# Changes to a minibinder against a Bacteroidota peptidylprolyl isomerase

The target is a peptidylprolyl isomerase from Bacteroidota.

Target sequence: MKVEKNKLVSIAYKISEDEPNGEILVEITEDEPEEILYDDDMENLVFYSRLKGLSAGESFSFVLEPEDAFGEYDEDEIVESDLNEFADMTNVNAKDLTEDMYFTYNNDEGETDYFRVKSINHLENKIKLDFNHPYAGKKIKVEGKIIDVKEPEDK

Starting binder: QPFPFFGSLYQVFKQHARKLLAYAEDQSKLSPEFREAMQELQDFLDDREEDDLEELLELISKLQQVAKREGANDVVRRSR

All structures and binding effects here are computed and would need experiments to confirm them.

## F13Y/L53N/V76S

The starting design is the first parent. Its F13 rests against target Y102, Y114 and P134, while its L53 and V76 only graze the target. Does F13Y/L53N/V76S strengthen binding?

Prediction: No, binding gets weaker. The candidate cannot be placed reliably. All three changes add polarity, which may disturb hydrophobic packing, but none is isolated.

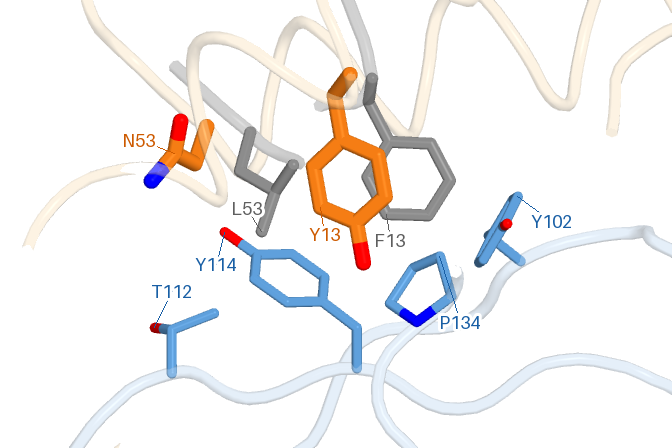
F13Y and L53N (old side chains gray, new orange) near target Y102, T112, Y114 and P134 (blue). Here and below, any dashes link polar atoms that lie close in one sampled model; a bond that most other predictions lack is treated as absent in the text.

## F6Y/F13N/Q15E

Binder loop residue F6 sits among target I15, F47, Y48, A69, F70 and I140. On helix 1, F13 meets the target's Y102 patch and Q15 its L25. With F6Y/F13N/Q15E, would the binder hold on more firmly?

Prediction: No, less firmly. No dependable bound structure emerges. More polar side chains plausibly suit these largely nonpolar surfaces poorly.

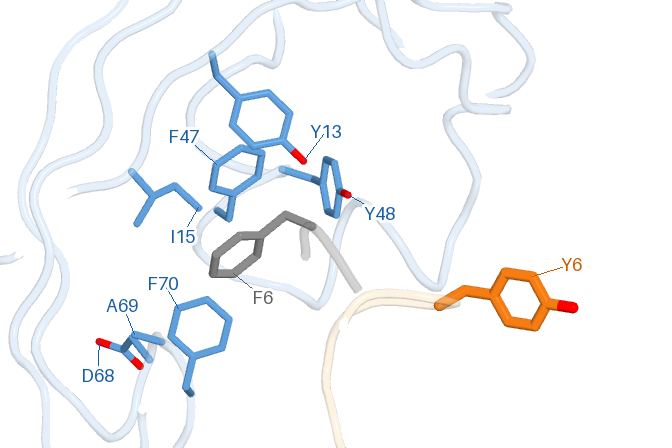
F6Y, overlaid on the parent's pose, among target I15, F47, Y48 and F70.

## K19R

Binder K19, on helix 1, forms a salt bridge with target E23 and a hydrogen bond to the backbone of target I24. Is K19R likely to strengthen binding?

Prediction: No, probably neutral. Arginine retains the positive charge and hydrogen bond, though not the salt bridge. The parent stays.

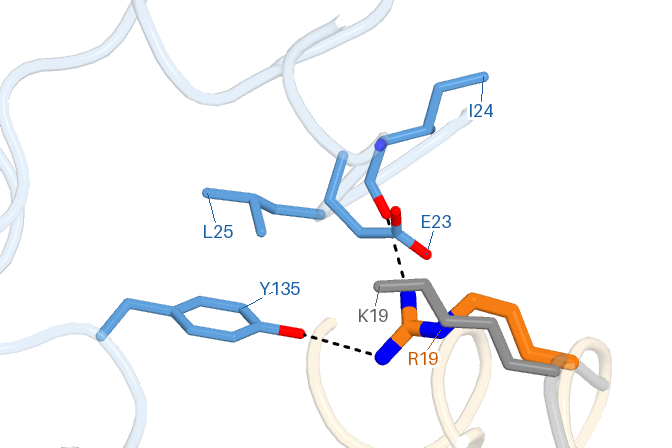
K19R beside target E23, I24, L25 and Y135.

## V12N

Binder V12, on helix 1, lies against target P134 and Y135. Does the V12N candidate bind more tightly than the parent?

Prediction: No, less tightly. Its placement is uncertain. A polar amide is probably a poor substitute for valine against these two rings.

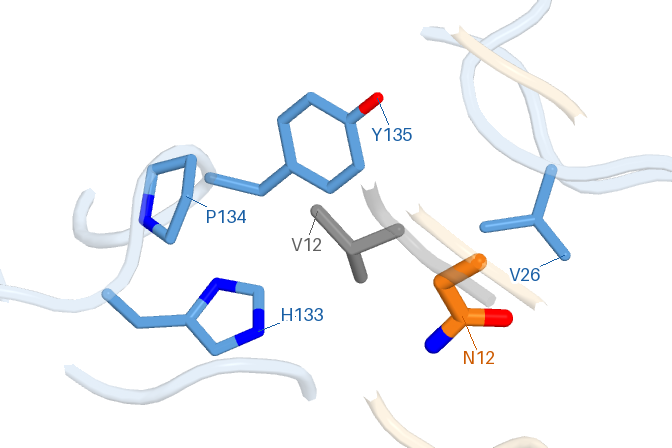
V12N near target V26, H133, P134 and Y135.

## F6P/V12P/K68N

Binder F6 occupies the target's F47 pocket, V12 meets its P134 and Y135, and K68, on helix 3, touches its T98. What is the call on F6P/V12P/K68N: keep, cut or indifferent?

Prediction: Indifferent; binding is flat, and the parent stays. The binder shifts, putting P6 against target E34, I36 and Y48, P12 against V26 and Y135, and N68 against D96 and T98. Binder F5 now reaches target F70, so new contacts may offset those lost.

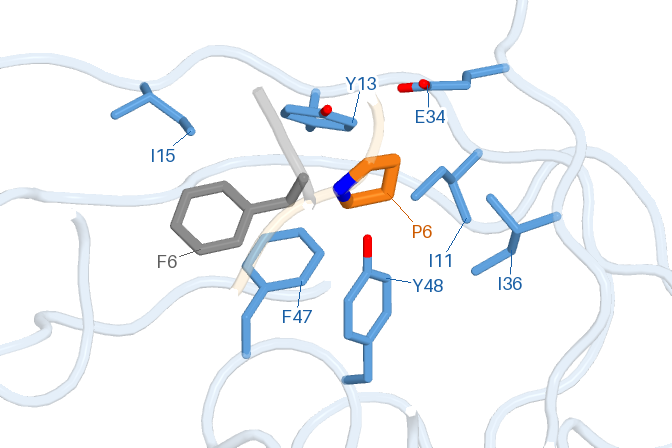
F6P with target I15, E34, I36, F47 and Y48.

## P4L/F13I/Q65N

Binder P4 touches target F70, F13 covers the Y102 patch, and Q65 meets target M101. What is the net effect of P4L/F13I/Q65N?

Prediction: A net loss in binding. The bound arrangement is unresolved. Another setback involving F13 suggests that its phenyl ring matters, although other changes always accompany its replacement.

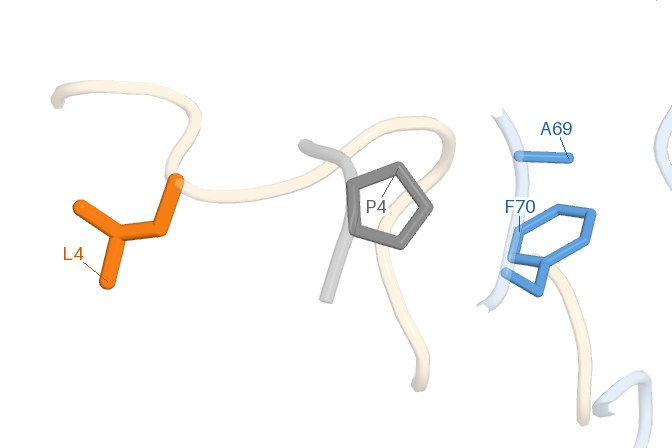
P4L, superimposed on the parent's pose, beside target A69 and F70.

## F5P/G7A/Q15L

In the binder's loop, F5 brushes target E34 and Y48, and G7 brushes target Y13 and F70. Binder Q15 leans on target L25. Does F5P/G7A/Q15L strengthen binding?

Prediction: Yes, it strengthens binding, and this candidate becomes the parent. P5 contacts target L45, A7 target V26 and F70, and L15 target I24, L25 and V26. Added nonpolar contact and a stiffer loop may both help, but the credit cannot be divided.

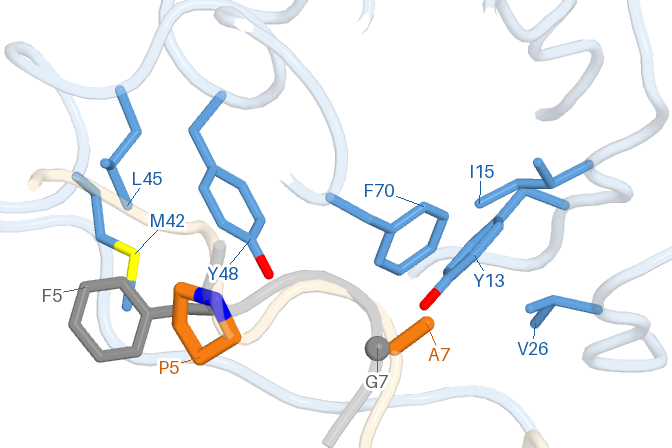
F5P and G7A among target Y13, V26, L45, Y48 and F70.

## L57Q

Binder L57, on helix 3, presses against target strand residues Y102, T104 and Y114. Would L57Q give a firmer hold?

Prediction: No, a far weaker one. No convincing complex forms. Glutamine probably brings polar atoms into a spot that favors hydrocarbon.

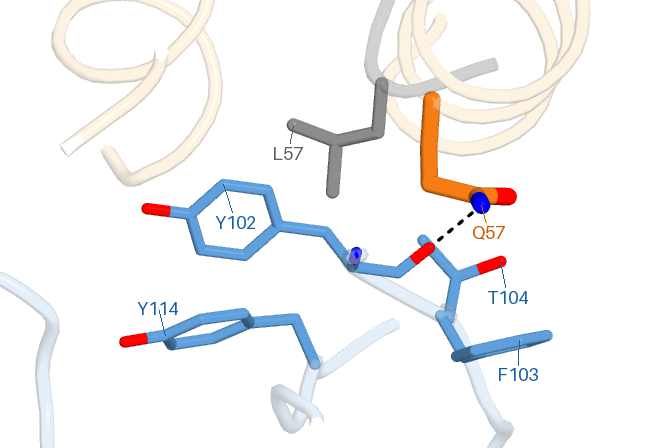
L57Q facing target Y102, F103, T104 and Y114.

## L9F

Binder L9, on helix 1, nestles against target Y114 and P134. Is L9F likely to strengthen binding?

Prediction: No, it probably weakens it greatly. The binder's position becomes unclear. Both residues are hydrophobic, so the ring's bulk or shape is the likely problem.

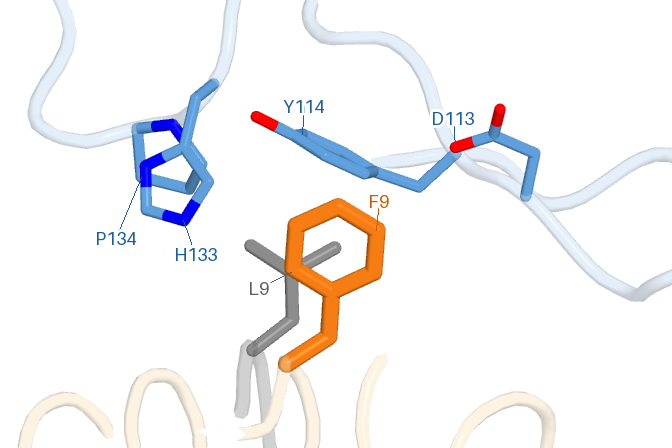
L9F near target D113, Y114, H133 and P134.

## H16Y/K68L/R80L

In this parent, H16, K68 and R80 only skim target Y102, T98 and E23, respectively. Does the H16Y/K68L/R80L candidate bind more tightly?

Prediction: No, less tightly. Y16 engages target Y102, L68 target D96, T98 and M101, and L80 target D100. However, binder E54 loses target T104, and L57 loses target Y102 and Y114. These losses may outweigh the gains.

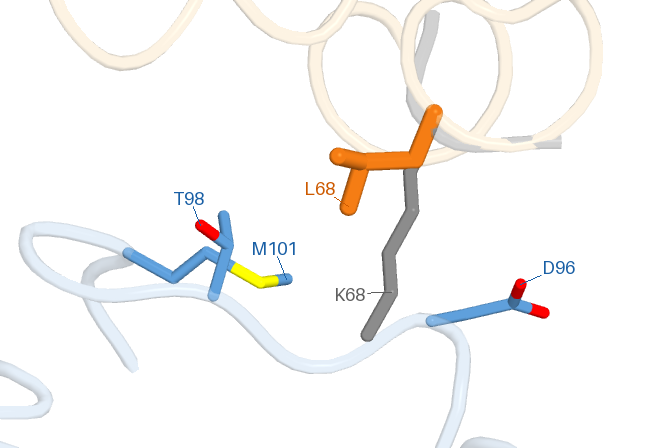
K68L beside target D96, T98 and M101, with the parent overlaid on the new pose.

## F6L/A7L/K19R

Binder F6 fills the target's F47 pocket, A7 meets its V26 and F70, and K19 pairs with its E23. Is F6L/A7L/K19R one to keep, cut or treat as indifferent?

Prediction: Cut; binding worsens sharply. The candidate finds no reliable position. K19R alone is neutral in the earlier parent, so suspicion falls on losing the F6 ring or crowding position 7.

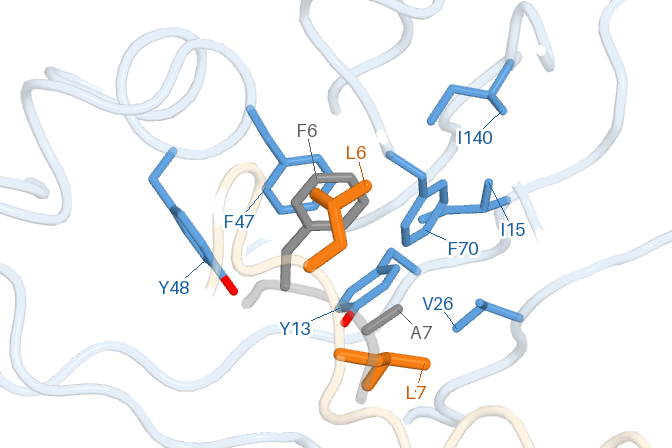
F6L and A7L among target I15, V26, F47, Y48 and F70.

## L57I

Binder L57 still contacts target Y102, T104 and Y114. What is the net effect of L57I?

Prediction: A net gain in binding, giving a new parent. I57 keeps target T104 and Y114, though it and binder I60 let go of Y102. Binder H16, E54 and Q64 gain contact with target Y102, T112 and M101, respectively. Isoleucine stays nonpolar, unlike glutamine, and its branching may let the helices settle better.

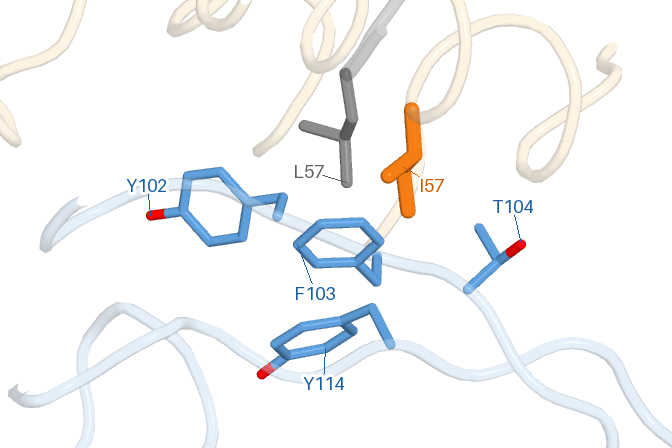
L57I facing target Y102, F103, T104 and Y114.

## Y23A/R69E/S79A

Binder R69, on helix 3, touches target D96, while binder Y23 and S79 have no lasting target contact. Does Y23A/R69E/S79A strengthen binding?

Prediction: No, binding gets weaker. E69 leaves target D96, possibly through charge repulsion, and binder P5 and E54 also lose contacts. The alanines could contribute indirectly.

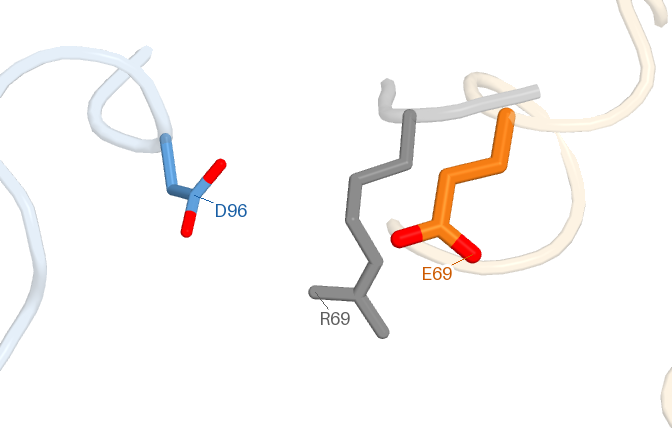
R69E near target D96.

## R69K

The parent's R69 lies against target D96, in a loop. With R69K, would the binder hold on more firmly?

Prediction: No, less firmly. K69 still touches D96, while binder E54 loses target T112. The contacts offer no clear explanation, but positive charge alone seems insufficient.

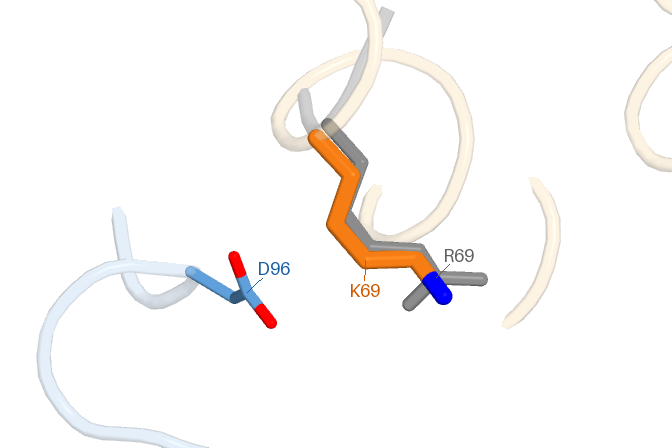
R69K beside target D96.

## K68V

Binder K68 now rests on target D96, T98 and M101. Is K68V likely to strengthen binding?

Prediction: Yes, likely by a large margin, and the change is carried forward. V68 keeps those partners and adds target L97, while binder V76 gains target D100. A compact nonpolar side chain probably fits more snugly than lysine. The asparagine and leucine tried here come with other changes, preventing direct comparison.

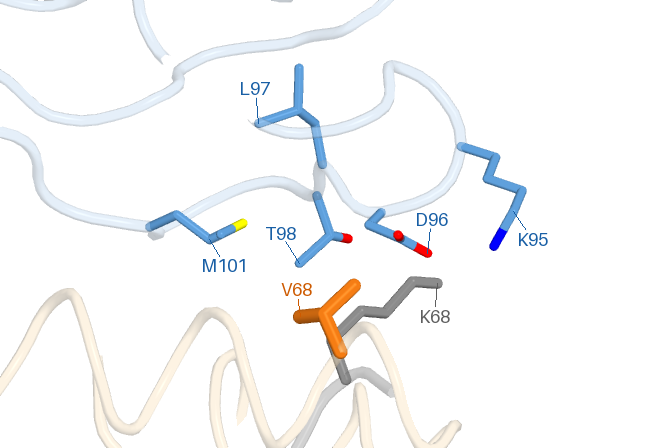
K68V among target K95, D96, L97, T98 and M101.

## F3N/F6L/I57T

Binder F3 grazes target A69, F6 fills the F47 pocket, and I57 meets target T104 and Y114. Does the F3N/F6L/I57T candidate bind more tightly than the parent?

Prediction: No, far less tightly. N3 makes no steady contact, L6 loses target Y48 and A69 despite a backbone hydrogen bond to target Y13, and T57 loses target Y114. Thinner packing at both sites is a plausible cause.

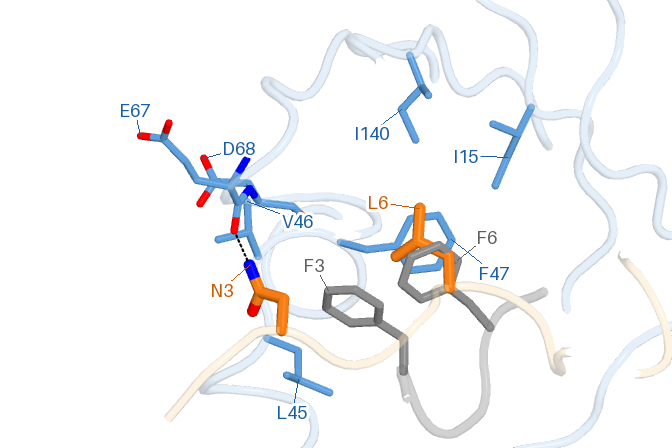
F6L and F3N with target I15, L45, F47, D68 and I140.

## What the target wants from a binder

The best design carries F5P/G7A/Q15L/L57I/K68V and is predicted to bind far better than the start.

Final binder: QPFPPFASLYQVFKLHARKLLAYAEDQSKLSPEFREAMQELQDFLDDREEDDLEELIELISKLQQVAVREGANDVVRRSR

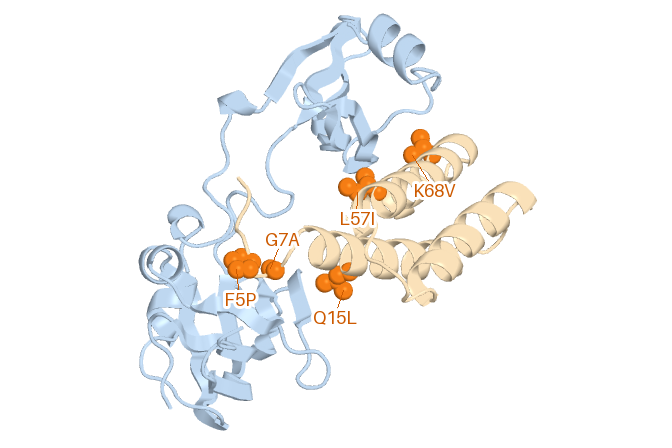
The final complex, with the target pale blue, the binder pale orange and changed side chains as orange spheres.

The predictions favor closely fitted nonpolar side chains. In the binder's loop, that means F6 in the target's F47 pocket, flanked by P5 and a small A7, which arrive together with L15. On helix 1, they favor L9, V12 and F13 across the target surface around Y114 and P134, with either lysine or arginine at position 19.

On helix 3, the best-supported gains are I57 against target T104 and Y114, and V68 against target L97 and its neighbors. Arginine is preferred at position 69, even over lysine.

The predictions argue against amides at binder positions 12 and 57 and phenylalanine at 9. Replacing F6 or F13 also looks risky, although that evidence comes from combined changes, and one shifted candidate tolerates losing F6.